The target is a DUF559 domain-containing protein from Hyphomicrobiales.

Target sequence: MPHQPVTPAKRKFARSMRREPTEAEDRLWHELRGRRLDNIKFKRQVPIGRFVADFVCAEARLIVEIDGSQHAESRHDQERDAELKARGFRVLRFWNDDILRELDAVCDTIIAYVRDESLQPWR

Starting minibinder sequence: MSREERRRRRRELLELLAEESGRPDSESGLSPEVVREAIELLMRETGMSLERAAAQLMQQVLFFNVKRAKAGKGGYIDYEAFRRTFEEVVRAMR

Predicted starting complex, target first:
Amino acid sequence: MPHQPVTPAKRKFARSMRREPTEAEDRLWHELRGRRLDNIKFKRQVPIGRFVADFVCAEARLIVEIDGSQHAESRHDQERDAELKARGFRVLRFWNDDILRELDAVCDTIIAYVRDESLQPWR
Amino acid sequence: MSREERRRRRRELLELLAEESGRPDSESGLSPEVVREAIELLMRETGMSLERAAAQLMQQVLFFNVKRAKAGKGGYIDYEAFRRTFEEVVRAMR
């Protein structure tokens, strides 16, 4: 049986849902990529349902999102939270300024949530 | 809301947490009044739902403690005491 490669349409669809990364997204990704943060595997810009999650650790079922100035004003954010929770994800959200100013503390907080499943953002 | 105004409101939340955590009482997490005030601040200033504001507060308390530990400071918020009060306050706000 020939192997079935990942189709170009599926890859193209995922790319079309993504936006250009912000400085905060780039800075956090540099800490997360390649298992750099405590040997934890993260992926970025992951399609989940109709939404794209900023960073995902599948093993811990943890999503890390960066809240910009526009996120807090949208009912779209409430629907996003409900859908992600319904799919079993815990969602951490960091303000853009926390990433830019307190990156080390952000990373330590992420590690804490990955390693301690009893920590719940809220259910 | 402007970017600068959002920074001021965030700092106001962090200052509220810092003031409460400075008490020497080892049983102290955050008072029910402070928990409610923090959640209301988040909801009012950012437009968050109750559920999202509550999630943000829980994360901010942990983040506060991490930052104090990295700075070599005491005055941590007792997380387990905070969790119990937090759950009661959020339930009452629904």

All structures and binding outcomes here are computed predictions, with no experiment behind them.

## Step 1: Glu51, Lys67 and Phe86

The predicted binding call for tryptophan in place of the binder's Glu51, glutamate in place of Lys67 and serine in place of Phe86 is a large loss. Originally, Glu51 and Phe86 lie against target Trp122, and Lys67 against target Glu102. The variant cannot be placed reliably, so disrupted packing and charge repulsion are only possible causes. The start remains the working design.

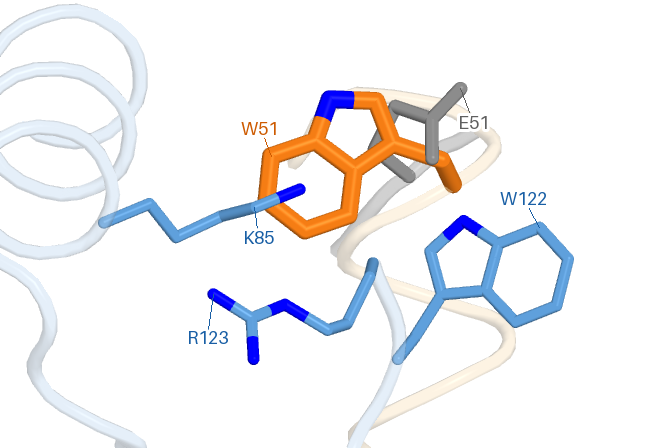
Tryptophan (orange) in place of Glu51 (gray), overlaid on the earlier pose beside target Lys85, Trp122 and Arg123 (blue). The close-ups each come from a single predicted structure, whose polar contacts are dashed; the text follows the consensus of the predictions, so the two can differ.

## Step 2: Arg94

Glutamine in place of Arg94 is predicted to be neutral for binding. Either side chain at the binder's end only grazes target Trp122, suggesting that this charge matters little. Arg94 stays.

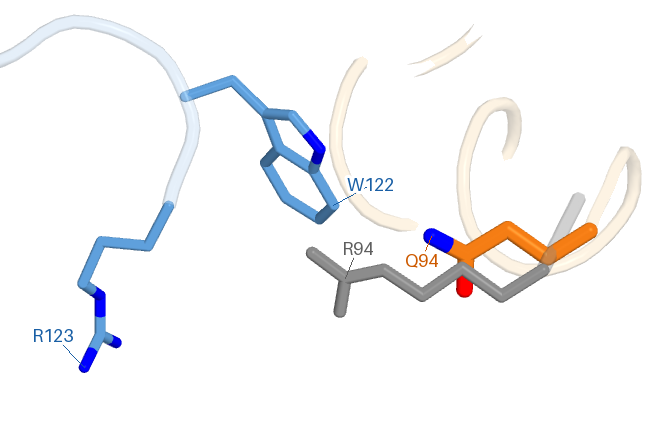
Glutamine in place of Arg94, with target Trp122 and Arg123.

## Step 3: Met58 and Gln59

Tryptophans in place of Met58 and Gln59 are expected to be neutral relative to the working design. Both preserve the old contacts, while Trp58 adds target Gln120 and Trp122, and Trp59 adds target Phe94. Binder Gln60, however, leaves target Trp95. The extra bulk brings no net benefit and is not kept.

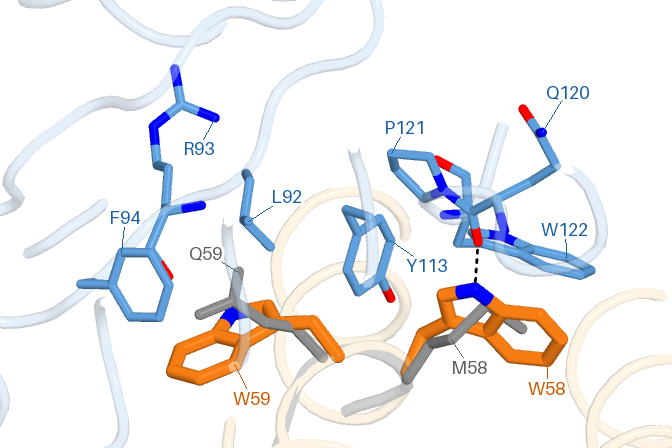
Tryptophans in place of Met58 and Gln59, with target Leu92 to Phe94 and Gln120 to Trp122.

## Step 4: Arg52 and Leu62

For this binder, tyrosine in place of Arg52 with arginine in place of Leu62 is modelled as binding-neutral. Tyrosine trades a salt bridge to target Asp81 and possible repulsion from target Arg93 for hydrogen bonds to both. Arg62, like leucine, rests against target Tyr113. Neither is kept.

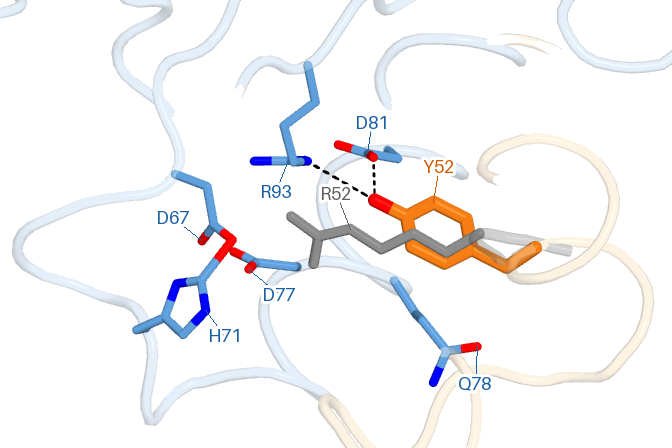
Tyrosine in place of Arg52, with target Gln78, Asp81 and Arg93.

## Step 5: Glu51, Met58 and Lys67

The computed binding call for lysine in place of Glu51, leucine in place of Met58 and tyrosine in place of Lys67 is a large loss. The original residues meet target Trp122, Pro121 and Glu102, respectively. Without a dependable model of the new complex, the cause is unresolved, and the set is dropped.

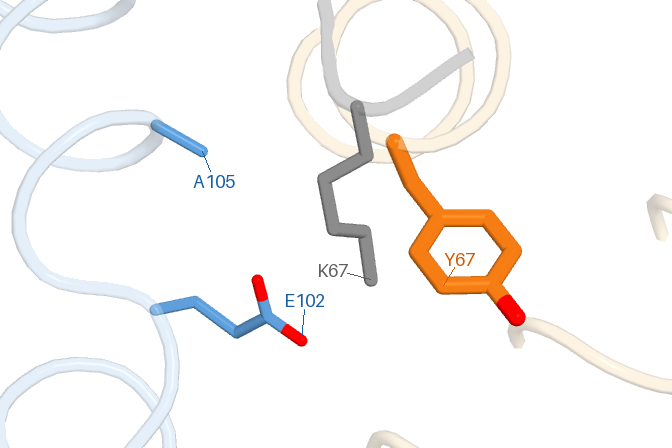
Tyrosine in place of Lys67, overlaid on the earlier pose beside target Glu102 and Ala105.

## Step 6: Arg6

Histidine in place of Arg6 leaves predicted binding about the same. Arginine touches target Ser69, whereas histidine finds no lasting partner, so that contact appears dispensable. Arg6 stays.

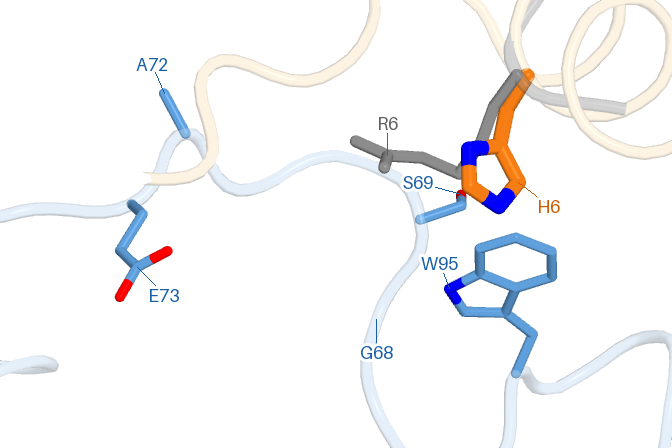
Histidine in place of Arg6, with target Ser69 and Trp95.

## Step 7: Glu51, Arg52 and Phe63

Glycine in place of Glu51, glutamate in place of Arg52 and tyrosine in place of Phe63 are together expected to be highly detrimental to binding. No trustworthy pose emerges. Plausibly, glycine forfeits the hydrogen bond to target Trp122, glutamate repels target Asp81, or tyrosine's hydroxyl crowds the site by target Val106. None is kept.

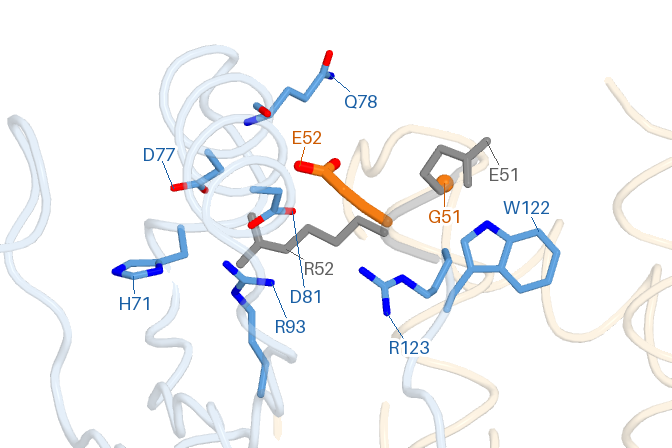
Glycine in place of Glu51 and glutamate in place of Arg52, overlaid on the earlier pose beside target Asp81, Arg93 and Trp122.

## Step 8: Phe63 and Arg94

For this binder, arginine in place of Phe63 with glycine in place of Arg94 greatly hinders predicted binding. Phe63 nestles against target Asp98, Ala105 and Val106, while Arg94 is peripheral. A charge in that partly nonpolar site is the likelier cause, though the variant's placement is uncertain and neither substitution is tested alone. Both are dropped.

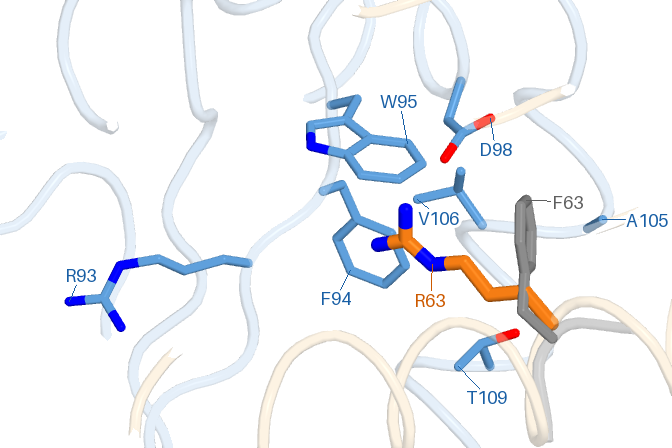
Arginine in place of Phe63, overlaid on the earlier pose beside target Asp98, Ala105 and Val106.

## Step 9: Arg10

The predicted binding call for leucine in place of Arg10 is a large gain. Leucine gives up a salt bridge to target Asp98 but stays against target Trp95, which binder Arg7 now joins and Gln60 leaves. A nonpolar neighbor may suit the indole ring better, covering it without the cost of burying a charge. Leu10 enters the working design.

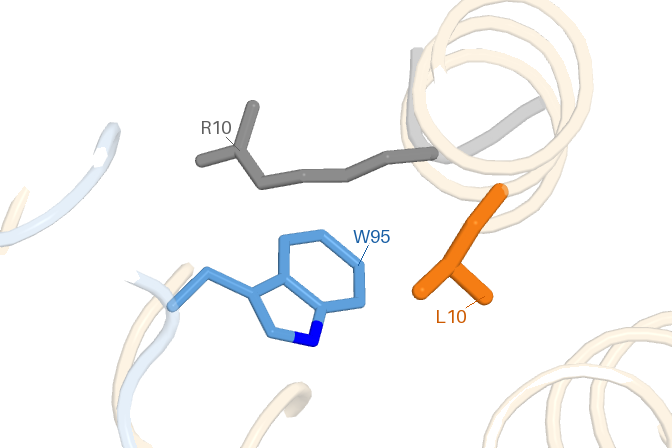
Leucine in place of Arg10 beside target Trp95, with the old binder overlaid on the new pose.

## Step 10: Arg7 and Glu45

Tryptophan in place of Arg7 with valine in place of Glu45 hurts predicted binding. Tryptophan still meets target Trp95 but loses arginine's salt bridges to target Asp67 and Asp97. That probably outweighs any relief from removing Glu45's negative charge near the same Asp67. Neither is kept.

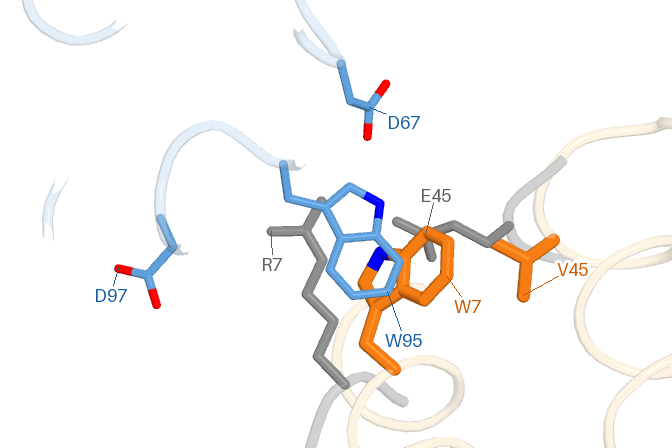
Tryptophan in place of Arg7 and valine in place of Glu45, with target Asp67, Trp95 and Asp97.

## Step 11: Ala54 and Lys70

Tyrosine in place of Ala54 with arginine in place of Lys70 is expected to benefit binding relative to the working design. Tyrosine keeps alanine's contact with target Trp122 and also reaches Gln120. Arginine's broad charged tip retains the salt bridge to target Asp108 and adds one to Asp104. The binder also shifts, and either substitution could be responsible for the gain. Both are carried forward.

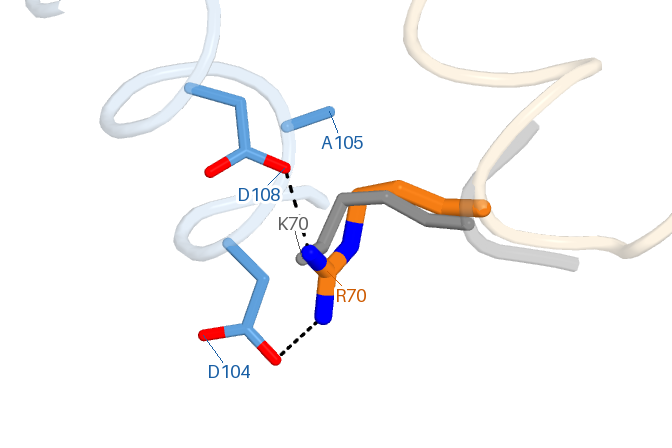
Arginine in place of Lys70, with target Asp104, Ala105 and Asp108.

## Step 12: Arg6, Leu62 and Arg94

For this binder, phenylalanine in place of Arg6, valine in place of Leu62 and aspartate in place of Arg94 together help predicted binding. Position 6 goes from skimming target Gln70 to lying against Trp95. Valine keeps target Tyr113 and adds Leu119, while position 94 remains unengaged. Binder Arg3 and Glu4 gain salt bridges to target Asp97 and Arg101, respectively. Better nonpolar packing may contribute, but the credit belongs to the set, which joins the working design.

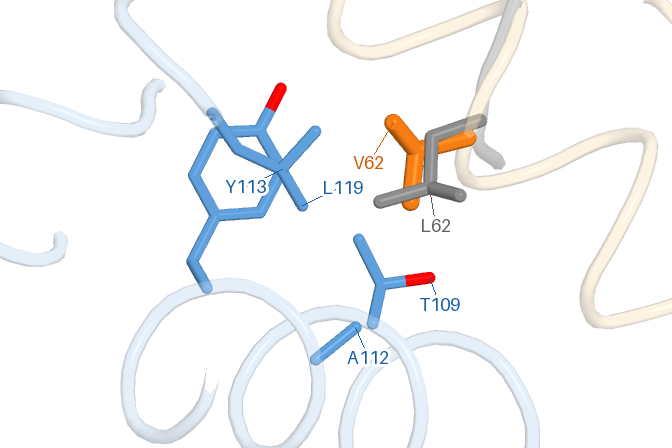
Valine in place of Leu62, with target Tyr113 and Leu119.

## Step 13: Gln60 and Lys67

The computed binding call for asparagine in place of Gln60 with glutamate in place of Lys67 is a loss. The shorter amide no longer reaches target Trp95, and a salt bridge to target Glu102 becomes a meeting of negative charges. Binder Leu10 and Leu42 also leave that tryptophan. Either substitution could be costly, and both are dropped.

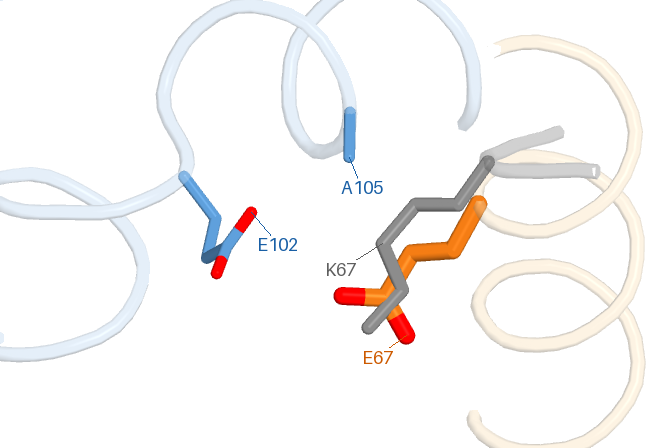
Glutamate in place of Lys67, with target Glu102 and Ala105.

## Step 14: Gln56 and Val62

Glycine in place of Gln56 with serine in place of Val62 severely hurts predicted binding. Glycine loses a hydrogen bond to the backbone of target Arg93 and contact with Trp95, and may also loosen the binder's third helix. Small, polar serine only brushes target Tyr113 and Leu119, where valine sat closely. Neither is kept.

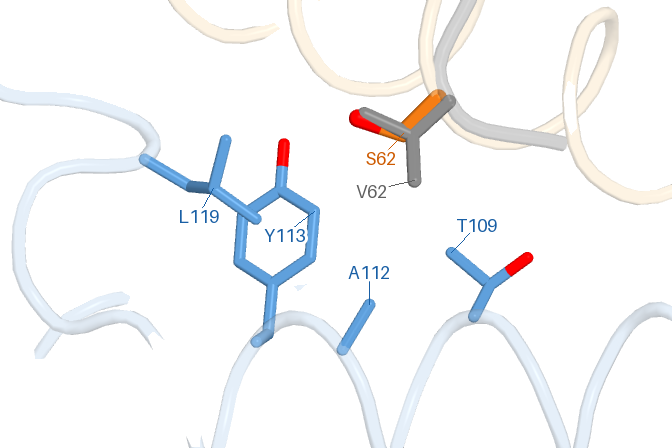
Serine in place of Val62, with target Thr109, Tyr113 and Leu119.

## Step 15: Arg3, Leu50 and Val90

Glycine in place of Arg3, valine in place of Leu50 and isoleucine in place of Val90 are expected to be neutral for binding. Positions 50 and 90 remain at the fringe of target Arg123. Arg3's salt bridge to target Asp97 disappears, perhaps offset by new contacts from binder Phe6 and Thr46 to target Gln70. The working design stands.

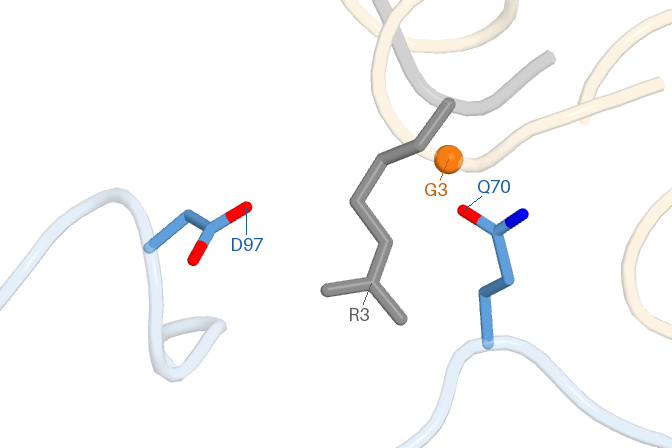
Glycine in place of Arg3, with target Gln70 and Asp97.

## Step 16: Leu50, Arg52 and Arg70

For this binder, glutamine in place of Leu50 with asparagines in place of Arg52 and Arg70 hinders predicted binding. Position 50 stays marginal, but Asn52 loses the salt bridge to target Asp81, and Asn70 offers only a hydrogen bond to target Asp108 where arginine paired with Asp104 and Asp108. The pose shifts, and lost charge pairing is a plausible cause. The set is dropped.

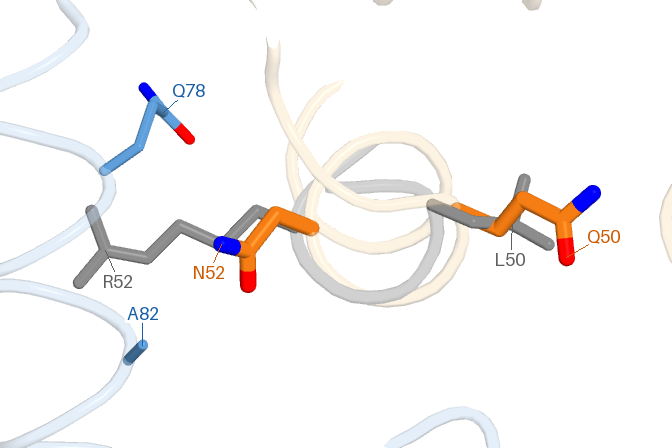
Asparagine in place of Arg52 and glutamine in place of Leu50 beside target Gln78 and Ala82, with the old binder overlaid on the new pose.

## The resulting design

The best variant is that of step 12, with far better predicted binding than the start and a confidently modelled interface. It carries Phe6, Leu10, Tyr54, Val62, Arg70 and Asp94.

Final sequence: MSREEFRRRLRELLELLAEESGRPDSESGLSPEVVREAIELLMRETGMSLERAYAQLMQQVVFFNVKRARAGKGGYIDYEAFRRTFEEVVRAMD

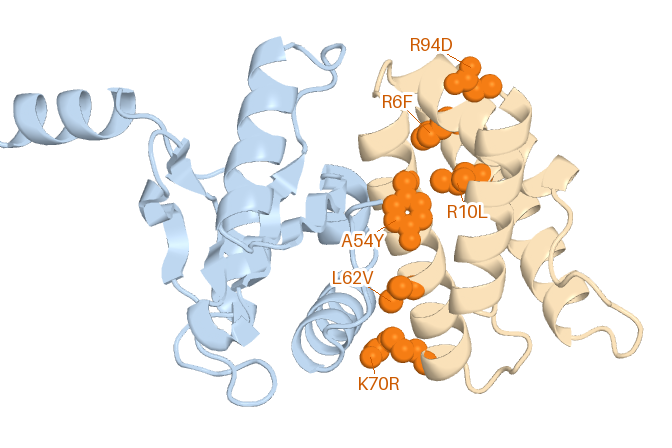
The final complex, with the target pale blue, the binder pale orange and side chains that differ from the start as orange spheres.

## What the target wants

The predictions favor nonpolar cover for target Trp95, supplied by binder Phe6, Leu10 and Leu42. Leu10 has the clearest support, as the only gain from a lone substitution.

Along the binder's third helix, the favored design uses Gln56 and Gln59 to hydrogen-bond to the backbone of target Arg93. It sets aromatic Tyr54 against target Pro121 to Arg123, compact Val62 against target Tyr113 and Leu119, and Phe63 against target Ala105 and Val106. Positive side chains at binder positions 7, 52, 67 and 70 complement the target's acids, although tyrosine appears tolerated at 52.

The predictions argue against an acid at binder position 52 or 67, a charge at 63, shortened side chains at 56, 60 or 70, serine at 62, and replacing Glu51. Each of these warnings comes from combined substitutions, so individual blame remains uncertain.